Side-chain changes in an antibody Fv against ribosomal protein uS19c

The target was small ribosomal subunit protein uS19c.

Target sequence: MTRSLKKNPFIAKHLLRKIAMLNTTWEKEIIVTWSRTSTIIPTMIGHTIAVHNGKEHFPIYITDRMVGHKLGEFSSTLNFRGHAKNDNRSRR

Starting Fv, numbered sequentially along each chain: VH: EVQLVQSGAEVKKPGSSVKVSCKASGYTFTKYEIHWVRQAPGQGLEWIGEIFLPVDTIKYNQKFKDRATLTVDKSTSTAYMELSSLRSEDTAVYYCARELGPDYYGFLGVWGQGTLVTVSS VL: DIQMTQSPSSVSASVGDRVTITCKASQSVDYELAWYQQKPGKSPKLLIYKAGTRASGVPSRFSDSGSGTDFTLTISSLQPEDFATYFCQQDLYDESTFGGGTKVEIK

Backbone model:
């Protein structure tokens, strides 16, 4: 097979449209989304995306190392905060 | 005022094509998205596709991908939907619609009046 | 592709009744669901979108609830002008899809 069989990553359509618009106009504004499951793609690098965490939209500055991850990985939910990603008191 | 005015009703034979126009006015045509939706008699709404004008990307319902063509004429602010290889089940009212605004893409706030296309055998 | 299943397909109700229409998505659409009203011979009209926001001019008797896969449109006190078919829609994924519709008829 010369072509990968992996499925296309999910990205909310409204998010793609907003990114495309801002890149065309070179405007820098915070993008607000509820889509925690959208995959970060290269066209998002350099944008700040505020992702809903169950109470508020938490701003995330997108870097190249985040590509391929889901937006929700960088916006912890308020109902699930233990010693996971944001707790330095335990060994990793 | 924001308006979408569609071309008139058409009667077509099976196997032919139809091209429905949608003339936009009252807003900056190239800043918005245009969708096409159809409704067979007594049936629900069926999305055909969309064109996102700011970057000229087009998405189609896979059902129509091989028969539908969405185009625009930016100089006249007019969108077109062409459907080829018509069948009797393509008899429907065809709508164009525009989303509410840049932050509400995909939610269709402005609709054309509809164009009845009848495919008679 | 996302399937949008509405129920019931029709409902008979009297003026003043509370009417509830459900919409179920085959995959999560988060909060990205819209409701439309269509009267016979007319184009659809947007009622509610994105997290329960009413479109301009839509009466407060129209509300929705839900997120993810299960959504409900409620008309708290049915009026004569509310006879119509109601559709849900998602546009989160590549292909936009509508529910099959719910016809609200006078009893």
């Amino acid at each position: 097979m010369t072509r990968s069989l992996k499925k296309n990553p999910f990205i909310a359509k409204h998010l793609l449209r907003k990114i495309a618009m801002l890149n065309t106009t070179w405007e820098k504004e915070i993008i607000v989304t509820w889509s925690r499951t959208s995959t970060i793609i290269p066209t998002m690098i350099g944008h700040t995306i505020a992702v809903h965490n169950g109470k508020e939209h938490f701003p995330i500055y997108i870097t190249d190392r985040m590509v391929g991850h889901k937006l929700g990985e960088f916006s912890s939910t308020l109902n699930f905060r233990g010693h996971a990603k944001n707790d330095n008191r335990s060994r990793r | 005022e924001v308006q979408l005015v569609q071309s008139g009703a058409e009667v077509k034979k099976p196997g032919s094509s139809v091209k429905v126009s949608c003339k936009a006015s009252g807003y900056t045509f190239t800043k918005y998205e245009i969708h096409w939706v159809r409704q067979a008699p007594g049936q629900g709404l069926e999305w055909i596709g969309e064109i996102f004008l700011p970057v000229d990307t087009i998405k189609y319902n896979q059902k129509f991908k091989d028969r539908a063509t969405l185009t625009v004429d930016k100089s006249t602010s007019t969108a077109y939907m062409e459907l080829s290889s018509l069948r009797s089940e393509d008899t429907a009212v065809y709508y164009c619609a525009r989303e509410l605004g840049p932050d509400y893409y995909g939610f269709l706030g402005v609709w054309g009046q509809g164009t009845l296309v009848t495919v008679s055998s | 592709d996302i399937q949008m299943t509405q129920s019931p397909s029709s409902v008979s109700a009297s003026v003043g009744d509370r009417v509830t229409i459900t919409c179920k998505a085959s995959q999560s659409v988060d909060y990205e669901l819209a409701w439309y009203q269509q009267k016979p011979g007319k184009s659809p009209k947007l009622l509610i979108y994105k997290a329960g926001t009413r479109a301009s001019g839509v009466p407060s008797r129209f509300s929705d609830s839900g997120s993810g896969t299960d959504f409900t449109l409620t008309i708290s006190s049915l009026q004569p002008e509310d006879f119509a078919t109601y559709f849900c829609q998602q546009d989160l994924y590549d292909e936009s899809t509508f529910g099959g519709g719910t016809k609200v008829e006078i009893k």

All structures and binding outcomes described here were computed, and none was measured in an assay.

The first candidate had glutamate in place of light-chain Ser96, which grazed target Lys13. Predicted binding suffered. No reliable pose emerged to explain why, and the starting design remained the template, the best design so far and the basis for each next candidate.

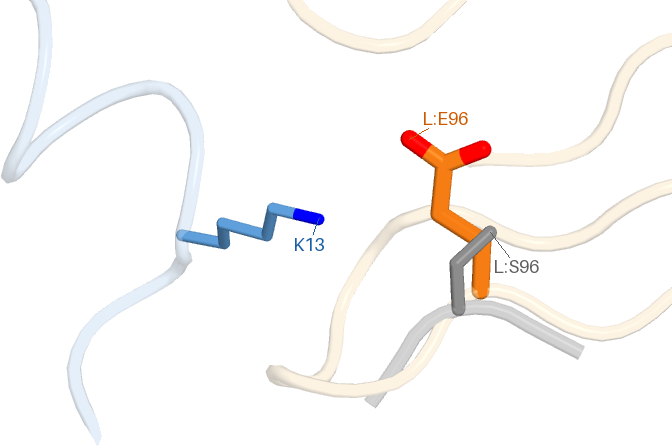
Glutamate in place of light-chain Ser96 near target Lys13, with the old side chain gray, the new one orange and the target blue. These views use one predicted model apiece and draw its polar contacts as dashes; some don't hold up in repeat predictions, and the text doesn't count them.

Next came aspartate in place of heavy-chain Glu33, which lay against target Arg17 in a salt bridge. In modelled binding, this candidate was on par with the template and was not kept. The shorter acid lost the packing but retained the bridge, suggesting that charge mattered more here than length.

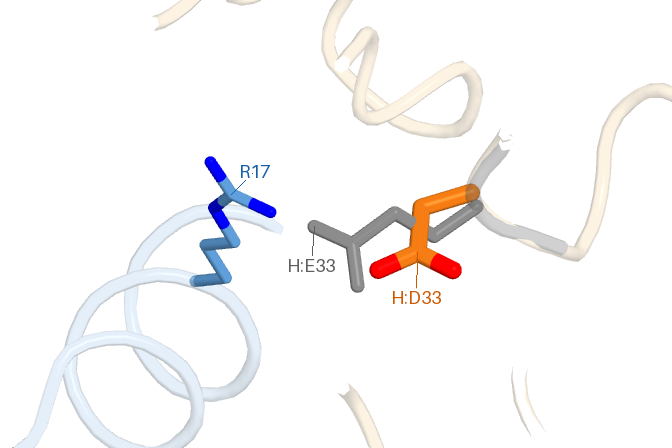
Aspartate in place of heavy-chain Glu33 beside target Arg17, with the old binder overlaid on the new pose.

Glutamine was tried in place of light-chain Asp91, a salt-bridge partner of target Lys13 and Arg17. The prediction amounted to a neutral change, and the template stood. The amide only brushed Lys13; perhaps the heavy-chain acids already paired with these target residues made up the loss.

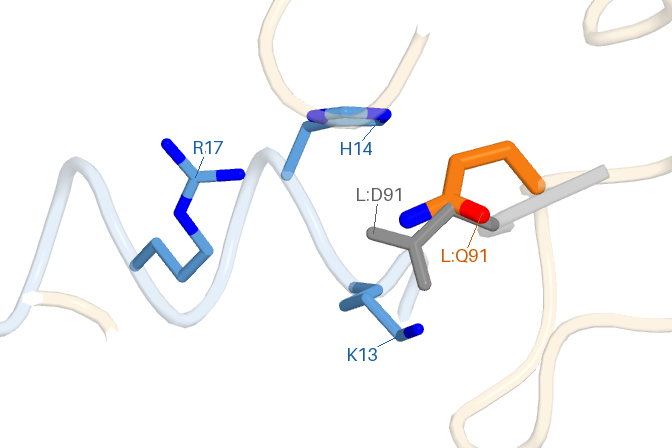
Glutamine in place of light-chain Asp91, with target Lys13, His14 and Arg17.

Phenylalanine then took the place of heavy-chain Glu50, which rested on target Lys13 and paired with its charge and that of Arg17. The change was predicted to render the binder less potent than the template. The pose was uncertain, but removing an acid between basic residues was a plausible cause.

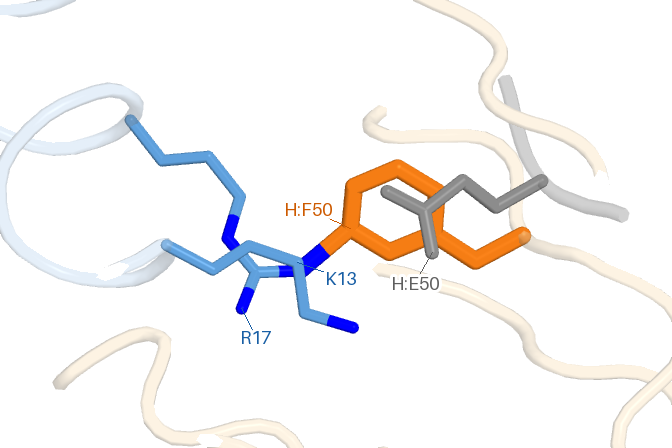
Phenylalanine in place of heavy-chain Glu50, with target Lys13 and Arg17.

Another candidate had arginine in place of heavy-chain Lys59, which made no consistent contact with the target. With this change, the computed association seemed to improve greatly, and the candidate became the template. The arginine lay against target Lys13, while heavy-chain Pro102 and Tyr104 gained backbone hydrogen bonds to target Lys18 and Arg17, respectively. Heavy-chain Asp103 lost its bridge to target Lys18 but escaped the like charge of target Glu29. The benefit may have come from the broad guanidinium group and these adjustments together.

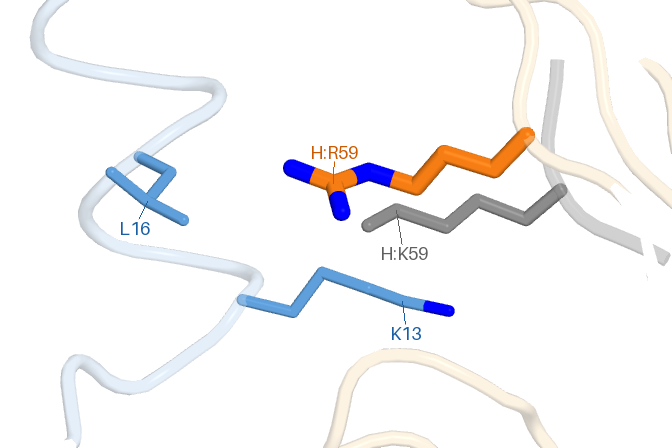
Arginine in place of heavy-chain Lys59, with target Lys13 and Leu16.

Glutamine followed in place of heavy-chain Tyr105, which leaned on target His14. The change greatly weakened predicted binding. Glutamine still touched His14 and even added a hydrogen bond, but the bond from heavy-chain Pro102 to target Lys18 disappeared. A flexible amide apparently could not replace the aromatic ring, which may have steadied the loop.

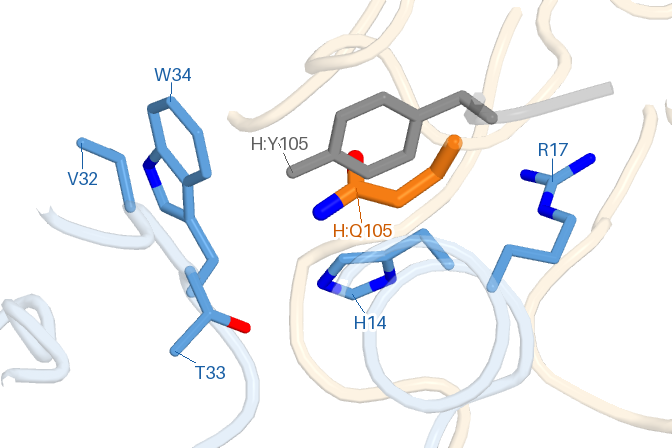
Glutamine in place of heavy-chain Tyr105, with target His14, Arg17 and Trp34.

Alanine was put in place of light-chain Leu92, which covered target Phe10 and Ala12 and shared a main-chain hydrogen bond with Lys13. Binding suffered in the prediction. The hydrogen bond survived, but the packing vanished and the pose shifted, probably because a methyl group was too small to seat the loop on this nonpolar patch.

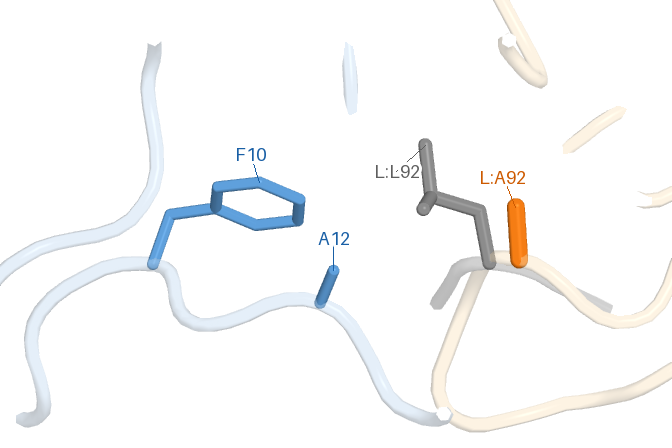
Alanine in place of light-chain Leu92, with target Phe10 and Ala12.

The next candidate combined tryptophan in place of heavy-chain Glu33 with tyrosine in place of light-chain Asp30. The former acid had paired with target Arg17, and the latter had skimmed target Trp34 and Ser35. In expected binding, the candidate was far inferior to the template. It had no dependable pose; losing the salt bridge was a possible cause, but the changes could not be judged separately.

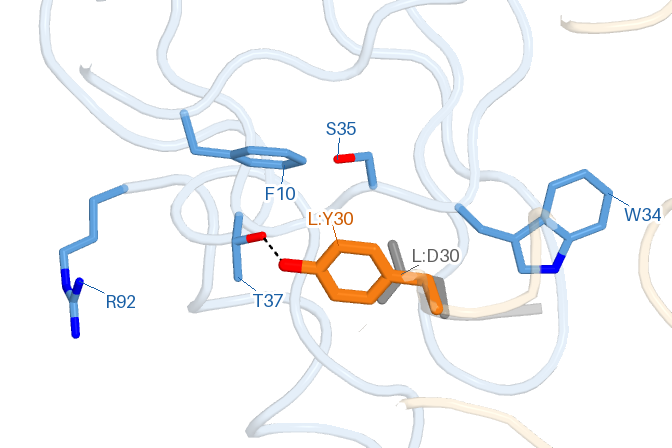
Tyrosine in place of light-chain Asp30, with target Trp34, Ser35 and Thr37.

Isoleucine was tried in place of heavy-chain Phe52, which lay across target Arg17 and Met21. The computed result was a large setback. The pose was unresolved, though a branched aliphatic group might have suited the arginine less well than a flat aromatic face.

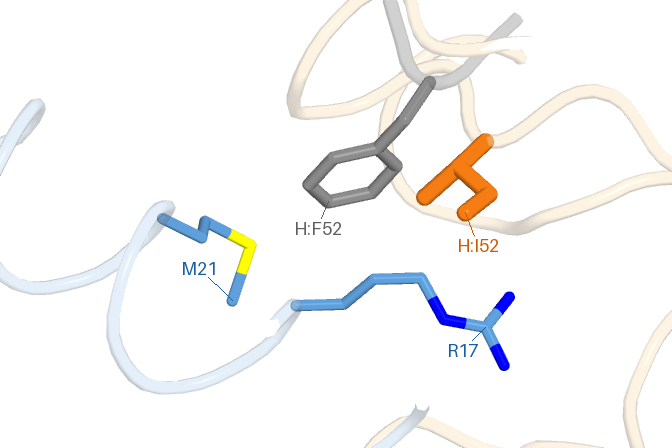
Isoleucine in place of heavy-chain Phe52, with target Arg17 and Met21.

Glutamate in place of that same heavy-chain Phe52 came together with arginine in place of light-chain Tyr31. The tyrosine had touched target Trp34, Ser90 and Arg91, hydrogen-bonding to the backbone of the latter two. The pair was predicted to render the binder more potent, and both changes entered the template. In a shifted pose, the glutamate formed a salt bridge with target Arg17 and the new arginine rested on target Trp34, while heavy-chain Pro102 and Tyr104 lost their backbone bonds. Charge pairing, unavailable to isoleucine, and a cation–π interaction may each have contributed.

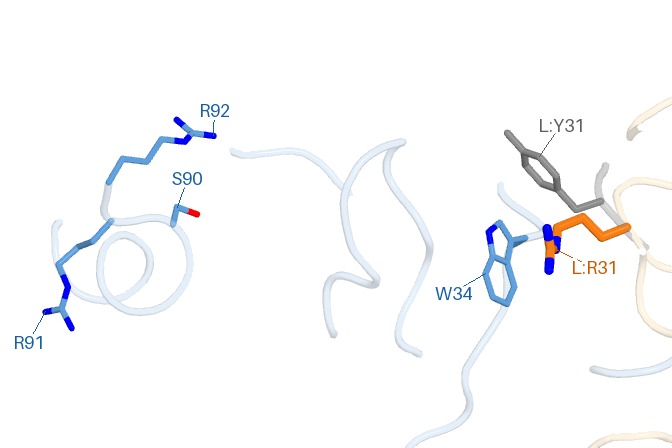
Arginine in place of light-chain Tyr31, with target Trp34, Ser90, Arg91 and Arg92.

Phenylalanine next took the place of light-chain Glu32, which sat against target His14. With this change, the modelled association seemed to deteriorate sharply. The ring still met His14, but heavy-chain Tyr105 no longer lay against target Arg17. The contacts did not readily explain so large an effect.

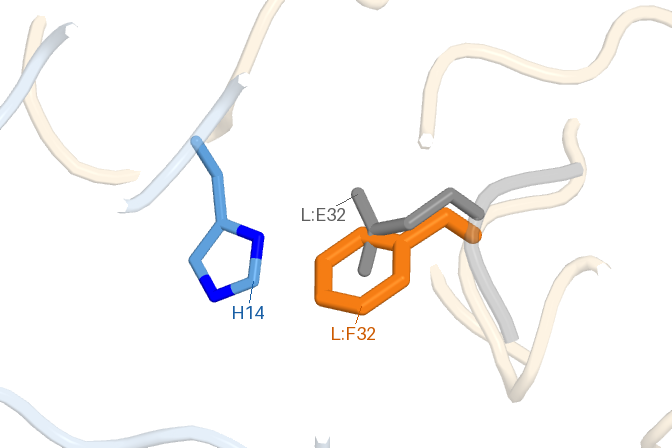
Phenylalanine in place of light-chain Glu32, beside target His14.

Glutamate was then put in place of light-chain Asp30, which only just reached target Ser35. The change strengthened predicted binding and was carried into the template. Glutamate settled against Ser35 and hydrogen-bonded to it and to target Thr37. With the charge unchanged, the extra methylene probably supplied the reach needed to engage this polar loop.

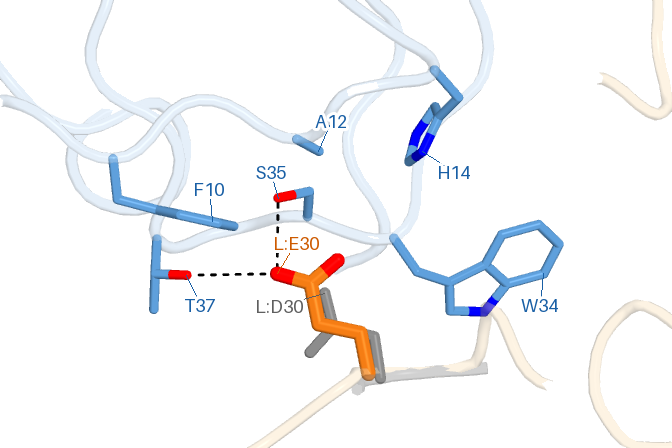
Glutamate in place of light-chain Asp30, with target Trp34, Ser35 and Thr37.

Phenylalanine in place of light-chain Leu92 was paired with proline in place of light-chain Glu95. The leucine had covered target Phe10 and Ala12, whereas the glutamate had no lasting target contact. Predicted binding suffered badly. The ring kept the leucine's contacts and added target His14, but heavy-chain Arg59 left target Lys13 and light-chain Glu30 lost its hydrogen bond to target Ser35. Either the ring's bulk or proline's constraint on the backbone could have disturbed the fit.

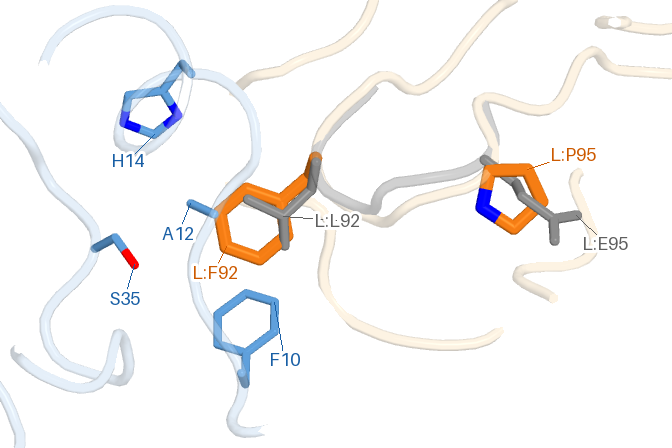
Phenylalanine and proline in place of light-chain Leu92 and Glu95, with target Phe10, Ala12, His14 and Ser35.

Asparagine was tried in place of light-chain Tyr93, which pressed against target Phe10 and made a backbone hydrogen bond to Lys13. In computed binding, the candidate fell far below the template. Asparagine merely grazed Lys13, and heavy-chain Glu50 and Glu52 lost their bridges to target Arg17, although heavy-chain Glu99 gained one. The tyrosine had presumably helped to align the wider interface.

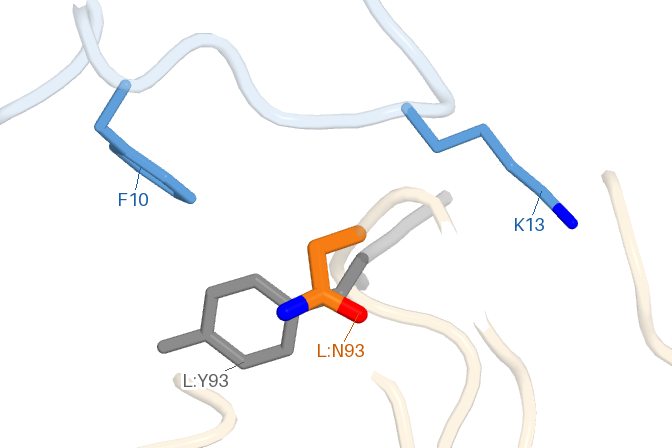
Asparagine in place of light-chain Tyr93, with target Phe10 and Lys13.

Another candidate had glutamate in place of light-chain Arg31, which rested on target Trp34. The predicted outcome was a setback. Glutamate still touched Trp34, so the contacts alone gave no explanation, but an electron-rich indole would be expected to favor a cation over an anion.

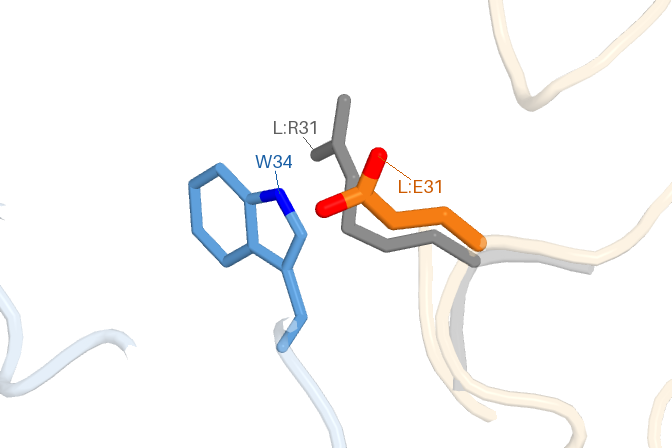
Glutamate in place of light-chain Arg31, beside target Trp34.

Phenylalanine followed in place of heavy-chain Val55, which touched target Ala20. The model suggested a less potent binder than the template. The ring spread along the target helix over Ala20, Met21 and Thr24, but heavy-chain Arg59 now lay near the like charge of target Lys13. That repulsion may have outweighed the added packing.

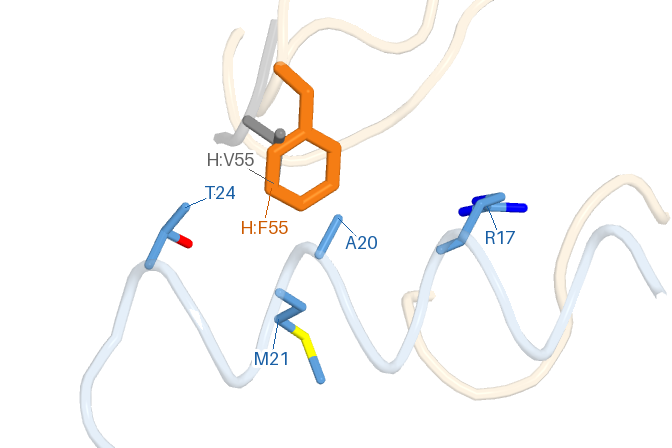
Phenylalanine in place of heavy-chain Val55, with target Arg17, Ala20, Met21 and Thr24.

Arginine in place of heavy-chain Glu50 was combined with alanine in place of heavy-chain Val55. The acid had bridged target Lys13 and Arg17, and the valine had met Ala20. With these changes, the predicted association deteriorated greatly. Arginine put a positive charge against target Lys13, alanine made no steady contact, and heavy-chain Glu52 and light-chain Asp91 lost their bridges to target Arg17. Charge reversal was a likely cause, though neither change was tested alone.

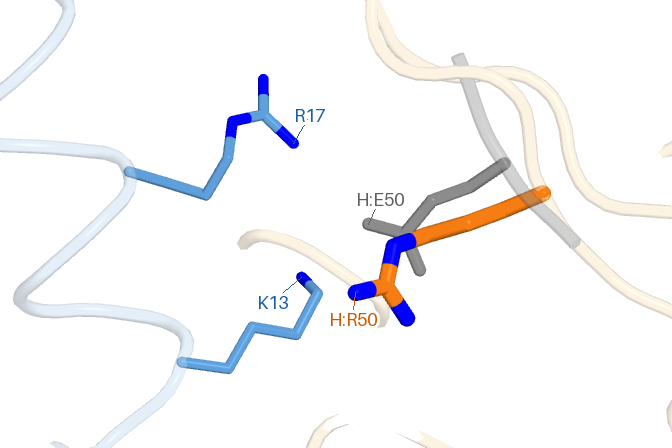
Arginine in place of heavy-chain Glu50, with target Lys13 and Arg17.

Valine in place of light-chain Glu30 came with threonine in place of light-chain Leu92. The glutamate had hydrogen-bonded to target Ser35 and Thr37, and the leucine had covered Phe10 and Ala12. Together the changes greatly weakened modelled binding. Valine touched target Trp34 but lost those hydrogen bonds, while threonine preserved the leucine's contacts. The missing bonds, the smaller and more polar threonine, or both may have been responsible.

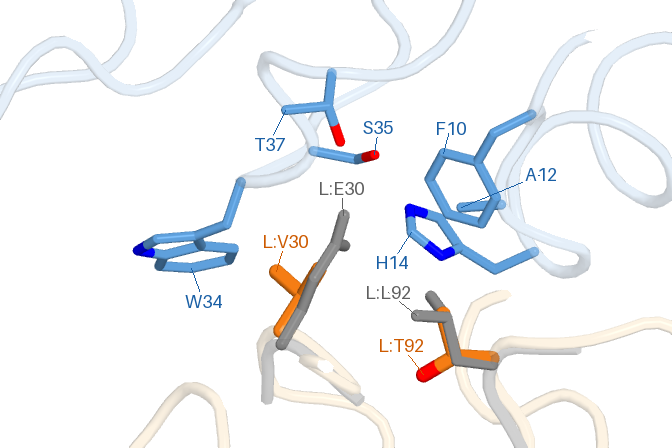
Valine and threonine in place of light-chain Glu30 and Leu92, with target Phe10, Ala12, Trp34, Ser35 and Thr37.

The best design overall carried arginine in place of heavy-chain Lys59, glutamate in place of heavy-chain Phe52, arginine in place of light-chain Tyr31 and glutamate in place of light-chain Asp30. It was predicted to bind far better than the start, with a confidently modelled interface.

Final Fv: VH: EVQLVQSGAEVKKPGSSVKVSCKASGYTFTKYEIHWVRQAPGQGLEWIGEIELPVDTIRYNQKFKDRATLTVDKSTSTAYMELSSLRSEDTAVYYCARELGPDYYGFLGVWGQGTLVTVSS VL: DIQMTQSPSSVSASVGDRVTITCKASQSVERELAWYQQKPGKSPKLLIYKAGTRASGVPSRFSDSGSGTDFTLTISSLQPEDFATYFCQQDLYDESTFGGGTKVEIK

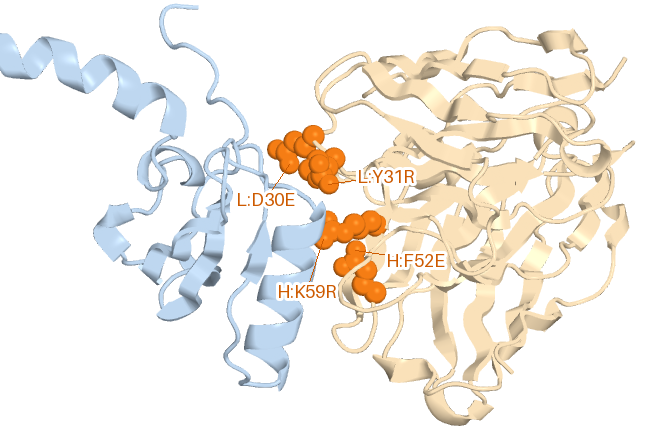
The final complex, with the target pale blue, the binder pale orange and the side chains that differ from the start as orange spheres.

The predictions favored a binder that met target Lys13 and Arg17 with acids at heavy-chain positions 33, 50 and 52, with arginine rather than lysine at heavy-chain 59. Aspartate served as well as glutamate at heavy-chain 33, and the charge at light-chain 91 was dispensable where tested. Around this core they favored leucine and tyrosine at light-chain 92 and 93 against target Phe10, heavy-chain Tyr105 and light-chain Glu32 against target His14, and a compact valine at heavy-chain 55. Along the target loop from Trp34 to Thr37, they preferred glutamate's reach at light-chain 30 and arginine over an acid at light-chain 31.

They disfavored replacing the acid at heavy-chain 50, exchanging heavy-chain Tyr105 or light-chain Tyr93 for amides, and shrinking light-chain Leu92, as well as isoleucine at heavy-chain 52 and glutamate at light-chain 96. Every candidate that introduced an aromatic ring had weaker predicted binding, even when that ring touched more of the target.